Side-chain choices in a minibinder for an ascorbate-specific enzyme IIB

The target is the enzyme IIB component of an ascorbate-specific phosphotransferase system from Eubacteriales, or possibly one domain of it.

Target sequence: MKDLNIMTVCGFGIGSSLILKMTVDSVLEKNGIHANTEPHDVTSVTDQGVDLLLVSNELYPQVKDKVSCPILIIENFVDEAEVEEKLLPKVKELAGE

Starting sequence of the 85-residue minibinder: SNLSPKEQREFVAFAKKYPPPMKRFLKRMQARRRSIGEDQVGDLVEELAREIKRDYPGEADKDIERMRGSMYEFLLEALRAFKAQ

The predicted pose of the binder on its target:
């Protein structure tokens, strides 16, 4: 089975996107899910090889037309509970559960 | 970001090598964001460096010396993001 490719995008540069990646990684590890999560700034977003995009609310308008995959808006980048609530249903759906 | 695209890729590769201390430090920093001024970011870089070296003795030293400037810019960006939440 191929691992999902997850992109994290935040408005304060690559540093913020990395923070969200780390939160995503923690949620996935806790739930025994394998995926490839990579941080991007908005200028590096591409519709190639991306299965799911997590984005800050302020950047959503800039990425909504750049990808065809599902997009999740995350309000608090270190909030594992928020990320788990939004991320797990989509990851399970995409993995063909 | 004050980092070039090459510097950003290099920093991401560095951060991926040391996930536990990075995650632990960022959670602590976010929790205390209201008490941290931007003039303290240099001190935070040294705290993060010590935690990475503690968890990865002998392995991280050269990476930290090379990445110290990028760590400063990363933590400054992180602090600003945490204060904006």
């Amino acid at each position: 089975m191929k691992d999902l490719n997850i992109m994290t995008v935040c408005g304060f540069g690559i540093g913020s996107s990395l923070i969200l990646k780390m939160t995503v990684d923690s949620v996935l590890e806790k739930n025994g899910i394998h995926a490839n999560t990579e941080p991007h700034d908005v200028t590096s977003v591409t519709d190639q090889g991306v299965d799911l995009l997590l984005v800050s609310n302020e950047l959503y308008p800039q990425v909504k037309d750049k990808v065809s995959c599902p997009i999740l808006i995350i309000e608090n980048f270190v909030d594992e509970a928020e990320v788990e609530e939004k991320l797990l249903p989509k990851v399970k759906e995409l993995a063909g559960e | 970001s004050n980092l070039s695209p090459k510097e950003q890729r290099e920093f991401v590769a560095f951060a991926k090598k040391y996930p536990p201390p990075m995650k632990r430090f960022l959670k602590r920093m976010q929790a205390r964001r209201r008490s941290i001024g931007e003039d303290q970011v240099g001190d935070l870089v040294e705290e993060l460096a010590r935690e990475i070296k503690r968890d990865y003795p002998g392995e991280a030293d050269k990476d930290i010396e090379r990445m110290r400037g990028s760590m400063y810019e990363f933590l400054l960006e992180a602090l600003r993001a945490f204060k904006a939440q």

The site centres on a target helix that presents Ile14, Gly15, Leu18, Ile19 and Met22 as a largely nonpolar surface, bordered by the polar Lys21, Asp25, Ser26 and Glu29. Alongside lie a target loop, Glu75 to Val78, and the helical Glu80. The binder faces this site with its first and third helices.

All structures here are computed, and each outcome is a prediction rather than a measured affinity. Each variant is made from, and compared with, the best design so far, called the template.

The first variant carries F82V, in the binder's third helix, where Phe82 rests against target Ile19 and Val78. After this mutation, the binder is predicted to roughly match the template in affinity. Valine only grazes Ile19, which suggests that the ring's wider reach is dispensable. The template keeps Phe82.

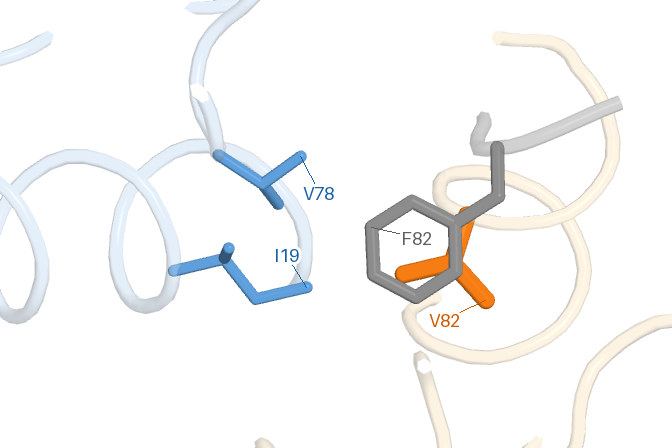
F82V beside target Ile19 and Val78, with the old side chain in gray, the new one in orange and target residues in blue. Here and below, any dashes link polar atoms that lie close in one sampled model; the text goes by what most predictions agree on, which may be fewer bonds.

P19R replaces a proline in the first helix that has no lasting contact with the target. Predicted binding goes up. Arg19 forms a salt bridge with target Glu29, so the likely benefit is a long, positive side chain reaching an acidic edge of the site. This variant becomes the template.

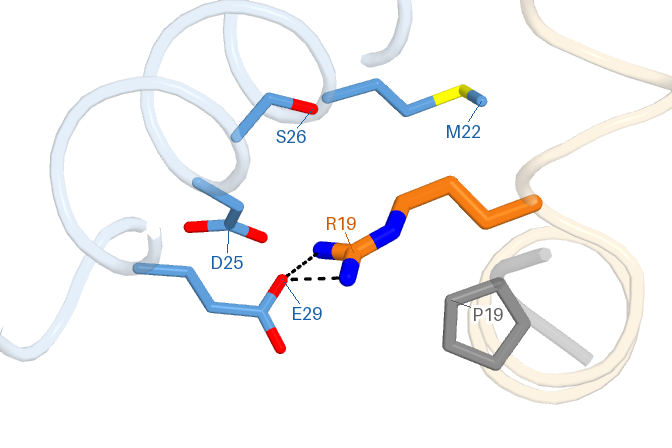
P19R with target Met22, Asp25, Ser26 and Glu29.

E77I alters a third-helix glutamate that lies against target Gly13 and Gly15 and hydrogen-bonds to the Gly15 backbone. With it, the binder is expected to grip the target less well. Ile77 merely brushes target Phe12 and Ser16, while binder Leu26 loses contact with target Ile19, and binder Phe74 with Gly15. A hydrocarbon side chain cannot replace the hydrogen bond, which may explain part of the loss.

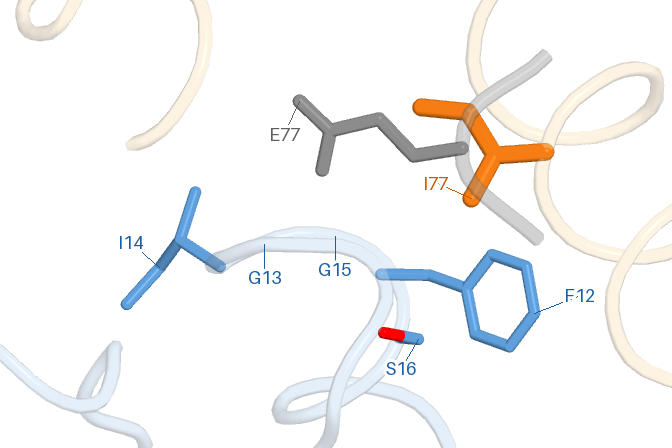
E77I with the target stretch from Phe12 to Ser16.

R19H exchanges the arginine that pairs with target Glu29. The predicted outlook for binding is negative. His19 settles against target Met22 and makes no salt bridge, probably because histidine is shorter and mostly uncharged at neutral pH.

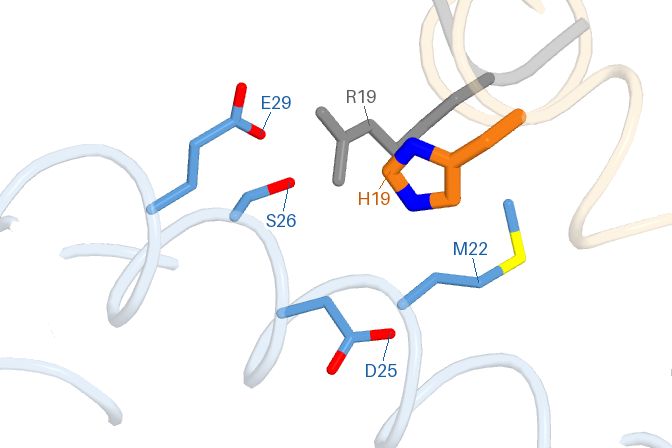
R19H with target Met22, Asp25, Ser26 and Glu29.

Q85H changes the binder's last residue, which in this template touches target Phe77. The computed effect on affinity is detrimental. His85 keeps that contact and adds a hydrogen bond to the backbone of target Glu75. The cost may lie elsewhere, since binder Lys16 now sits near the like charge of target Lys21, and binder Lys27 leaves target Val78.

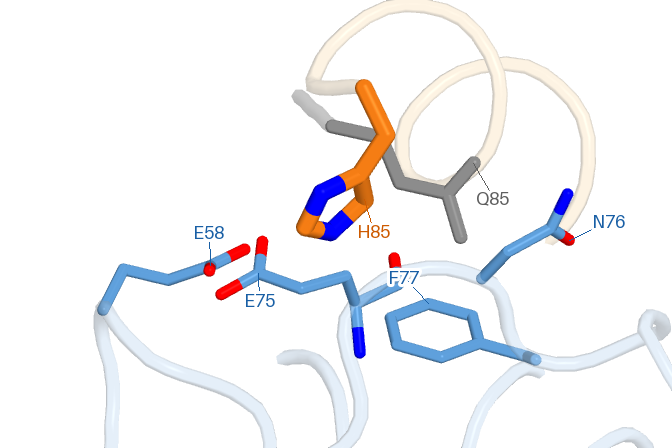
Q85H with target Glu58, Glu75, Asn76 and Phe77.

The next variant, A78I, enlarges a third-helix alanine that only just reaches target Ile19. Modelled binding is diminished. Ile78 presses on target Gly15 and Ile19, and binder Arg19 gains a hydrogen bond to target Ser26, but binder Lys27 loses target Val78. A branched side chain in this tight spot may shift how the binder sits.

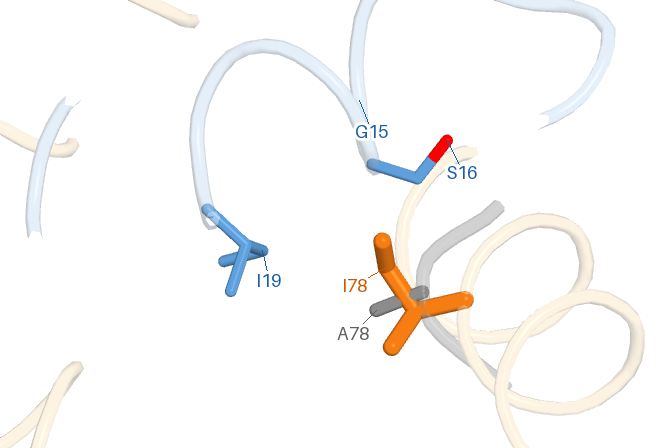
A78I with target Gly15, Ser16 and Ile19.

K16D reverses the charge of a first-helix lysine that makes no persistent target contact in the template. After this mutation, the binder shows a predicted gain in affinity. Asp16 lies near target Asp25, a pairing of like charges that cannot explain the gain. However, binder Val12, Arg19 and Lys23 now nestle against target Lys21, Asp25 and Ser26, respectively. Removing a positive charge from the vicinity of Lys21 may let the helix seat more closely. This variant becomes the template.

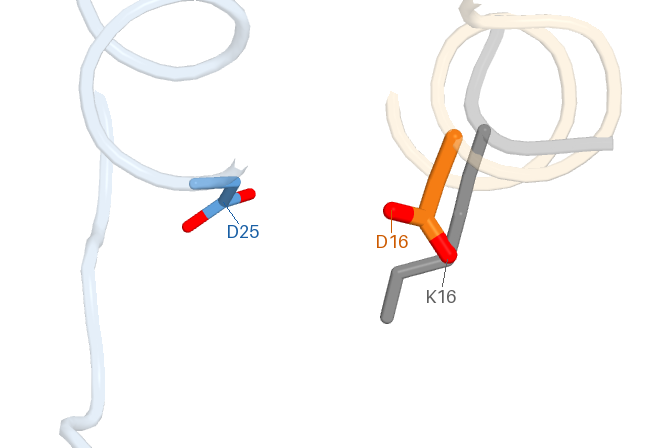
K16D with target Asp25.

A78L puts leucine in place of the alanine that grazes target Ile19. Predicted binding falls sharply. Leu78 meets target Ser16 and Ile19, but binder Lys23 and Glu77 lose their packing with target Ser26 and Gly15, and binder Gln85 loses a hydrogen bond to the backbone of target Glu75. As with isoleucine, the added bulk seems to buy local contact at the expense of the wider fit.

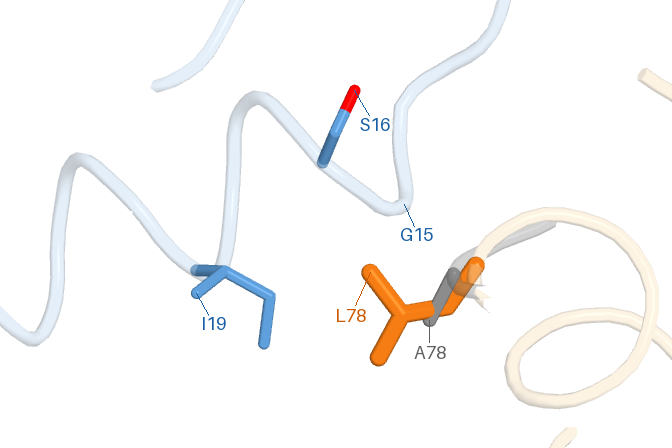
A78L with target Gly15, Ser16 and Ile19.

R19K substitutes lysine for the arginine that lies along target Met22 and Asp25 and bridges to Glu29. With this change, the binder is predicted to hold the target less firmly. Lys19 still touches Met22 but pairs with Asp25 instead of Glu29, and binder Lys23 no longer rests on target Ser26. Positive charge alone is apparently not enough here.

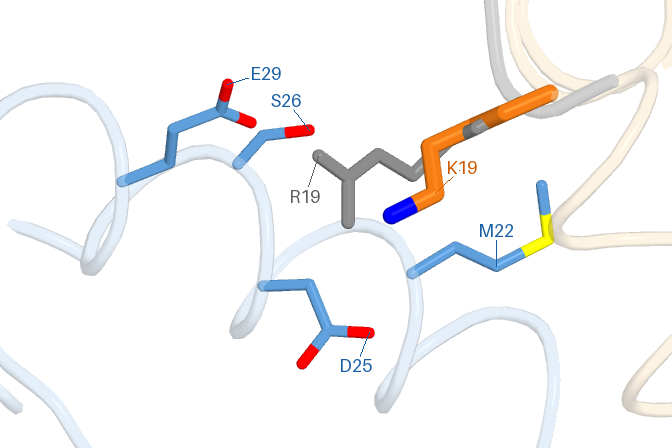
R19K with target Met22, Asp25, Ser26 and Glu29.

F74R replaces the third-helix ring that covers target Gly15, Leu18 and Ile19. The computed outlook is strongly negative. Arg74 contacts target Ile14 and Gly15, leaving Leu18 and Ile19. Binder Gln8 gains a hydrogen bond to the backbone of target Pro39 and binder Ala81 meets target Phe12, while binder Gln85 loses target Phe77. The likely penalty is a charged group on a nonpolar patch, with no partner to offset its loss of water.

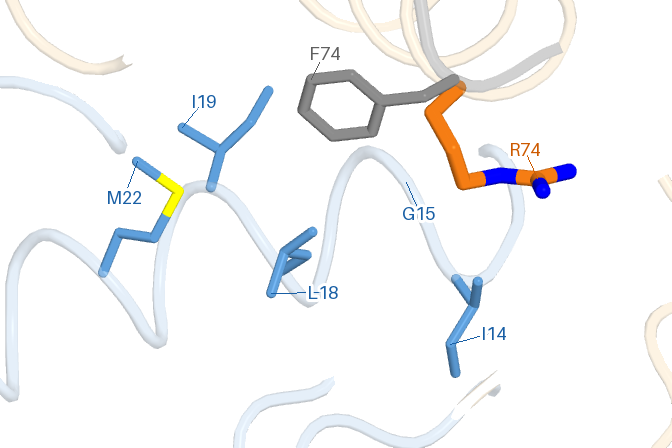
F74R with target Ile14, Gly15, Leu18, Ile19 and Met22.

K23L changes a first-helix lysine that touches and hydrogen-bonds to target Ser26 and forms a salt bridge with target Glu80. The predicted effect on affinity is highly beneficial. Leu23 trades these interactions for contact with target Met22, and binder Lys27 now lies against Glu80. Exposed polar pairs compete with water, so covering the methionine with a nonpolar side chain is plausibly worth more. This variant becomes the template.

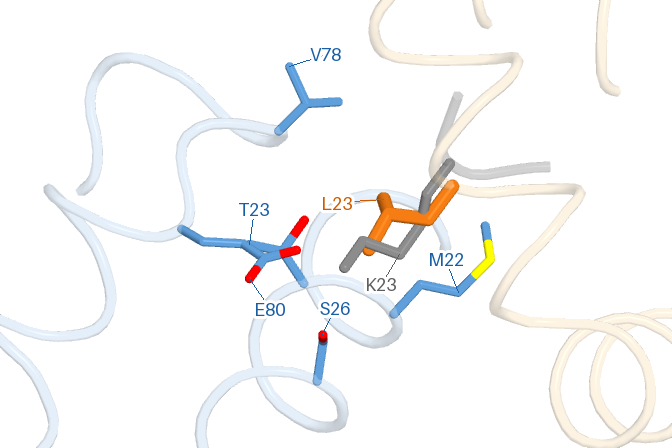
K23L with target Met22, Thr23, Ser26, Val78 and Glu80.

Next comes F74L, at a ring that now spans target Gly15, Leu18, Ile19 and Met22. Modelled binding is essentially unaffected. Leu74 retains Gly15 and Ile19. Binder Phe82 loses Ile19, but binder Ala15, Leu23 and Glu77 pick up target Met22, Val78 and Gly13, respectively. Set beside the arginine variant, this suggests that nonpolar character matters more than the ring itself. The template keeps Phe74.

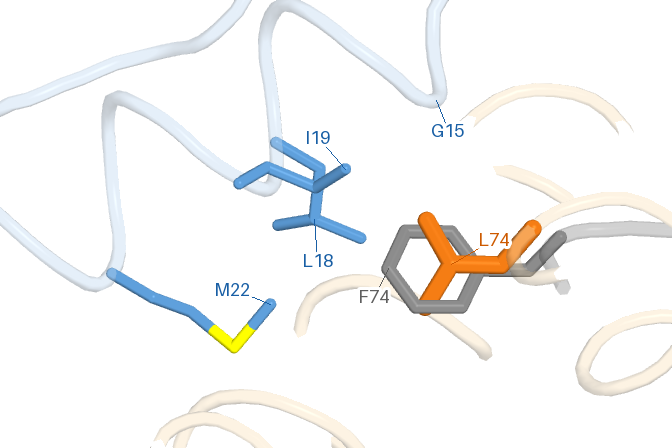
F74L with target Gly15, Leu18, Ile19 and Met22.

E77D shortens the glutamate that touches target Gly15 and hydrogen-bonds to its backbone. After this mutation, predicted affinity is on a par with that of the template, which is retained. Asp77 stays against Gly15 without the hydrogen bond. That bond therefore seems dispensable, and the earlier loss with isoleucine more likely reflects its branched, nonpolar side chain and the lost contact with Gly15.

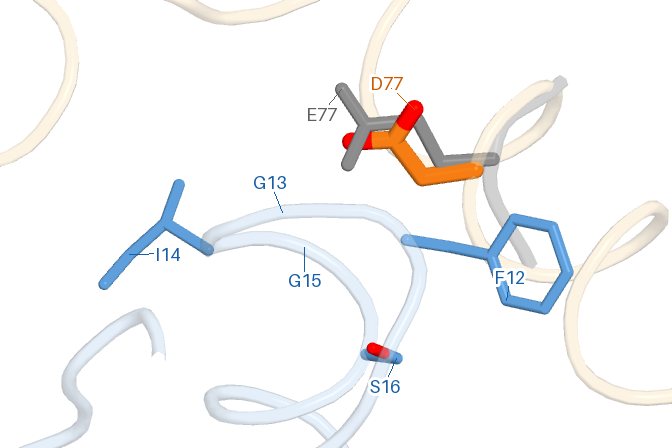
E77D with the target stretch from Phe12 to Ser16.

F11D places an acid where a first-helix phenylalanine leans on target Leu18. Computed binding stays about level. Asp11 hardly reaches Leu18, and binder Val12 loses it, while binder Ala15 gains target Met22. Position 11 is probably peripheral enough for a charge to remain in water. The template is unchanged.

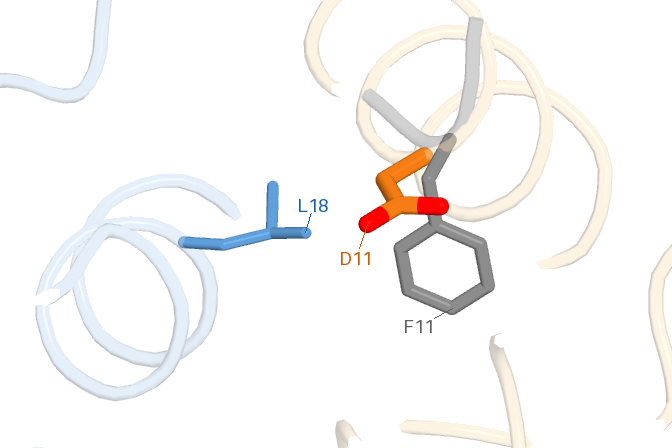
F11D with target Leu18.

R19H is now made in the template bearing Asp16 and Leu23, where arginine contacts target Met22 and Asp25 and pairs with Glu29. With histidine, the binder is expected to grip more weakly. His19 touches Met22 and hydrogen-bonds to Glu29, apparently an incomplete substitute for the salt bridge and the contact with Asp25.

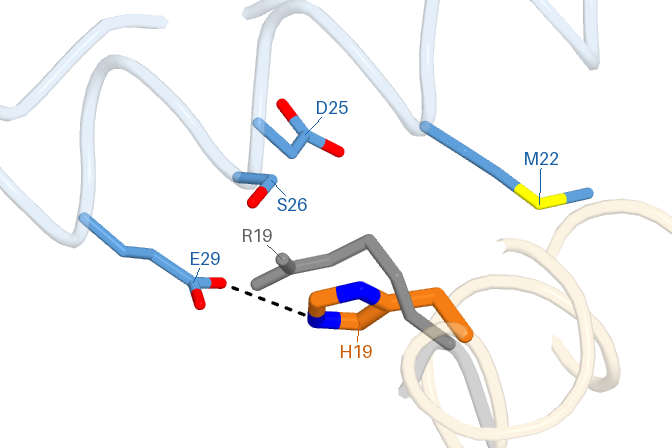
R19H in the Leu23 template, with target Met22, Asp25, Ser26 and Glu29.

A15R lengthens a first-helix alanine that sits against target Leu18. The predicted outlook is markedly unfavorable. Arg15 spreads over target Leu18, Lys21 and Met22, bringing its charge close to that of Lys21. Binder Phe11 and Phe74 both lose Leu18, and binder Val12 loses Lys21, although binder Glu77 gains a hydrogen bond to the backbone of target Ser16. Crowding and repulsion probably both contribute.

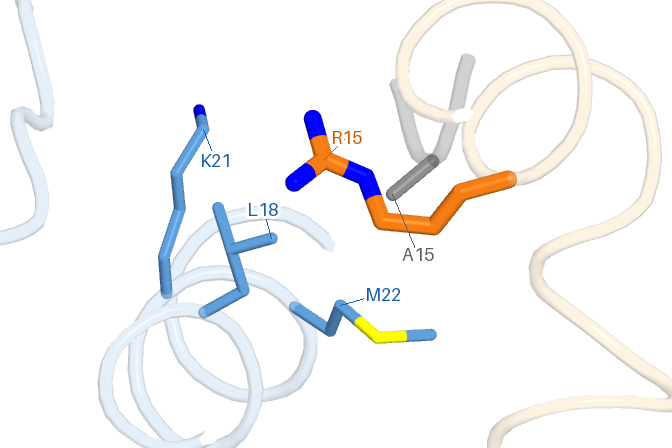
A15R with target Leu18, Lys21 and Met22.

R19K is also made in this template, replacing the arginine that runs past target Met22 and Asp25 to Glu29. The expected effect on affinity is detrimental. This time Lys19 keeps both Met22 and the Glu29 salt bridge, but it lacks the contact with Asp25, and binder Lys27 loses its packing against target Glu80. Taken together, the variants at this position suggest that arginine's reach and broad guanidinium group let it engage both acids at once.

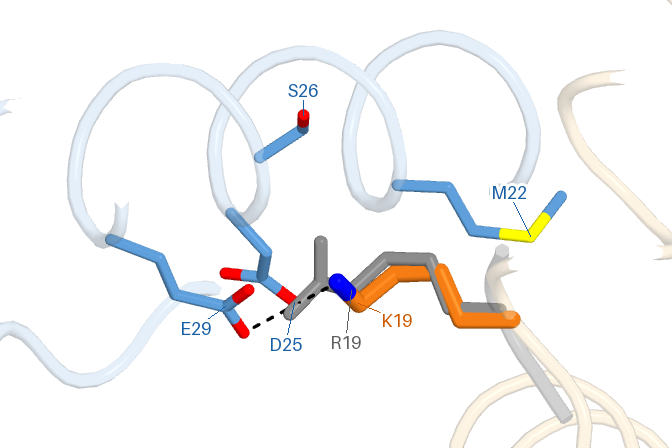
R19K in the Leu23 template, with target Met22, Asp25, Ser26 and Glu29.

Q30A trims a first-helix glutamine that hydrogen-bonds to target Asn76 and rests on target Val78. Predicted binding is little affected. Ala30 only skims Val78, so the glutamine's contacts with this loop appear to add little. The template keeps Gln30.

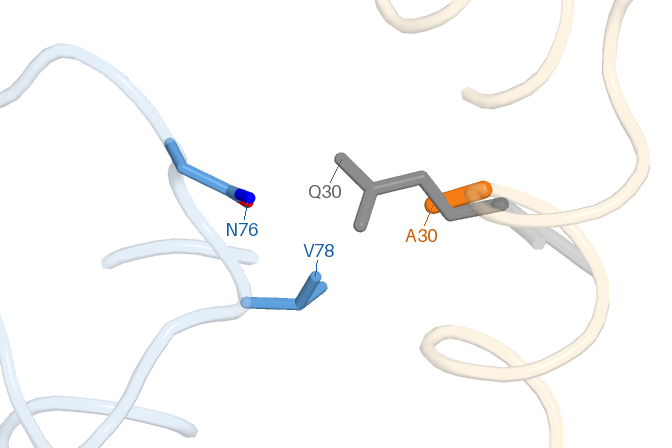
Q30A with target Asn76 and Val78.

The best design of the series carries P19R, K16D and K23L and is predicted to bind far better than the start. Its interface is modelled with confidence, and in it binder Asp16 forms a salt bridge with target Lys21 while remaining near target Asp25.

Final sequence: SNLSPKEQREFVAFADKYRPPMLRFLKRMQARRRSIGEDQVGDLVEELAREIKRDYPGEADKDIERMRGSMYEFLLEALRAFKAQ

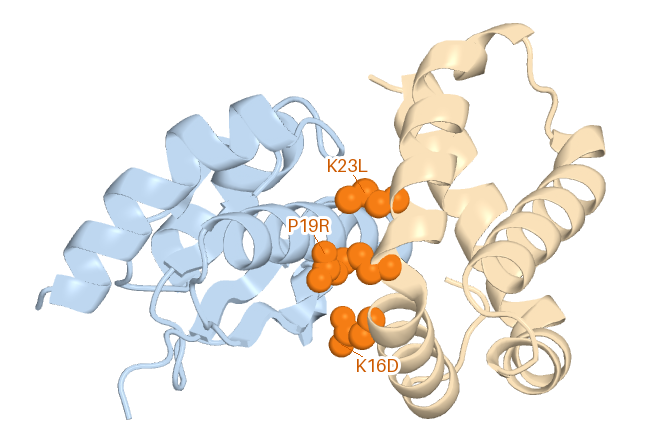
The whole final complex, with the target in pale blue, the binder in pale orange and the side chains from K16D, P19R and K23L as orange spheres.

For this target, the predictions favor a nonpolar centre with matched charges at its edge. The centre is served by leucine at binder position 23, against target Met22, and by phenylalanine or leucine at 74, over target Gly15 and Ile19. At the edge, arginine at 19 reaches target Asp25 and Glu29 and ranks above lysine, histidine and proline, while aspartate ranks above lysine at 16, near target Lys21. Position 77 suits either acidic residue against target Gly15.

The predictions also favor keeping alanine at binder positions 15 and 78, where the larger side chains tried add local contacts but disturb others. They disfavor arginine at 74, isoleucine at 77 and histidine at 85. Positions 11, 30 and 82 each tolerate the one smaller residue tried, so their contacts appear to carry less of the interface.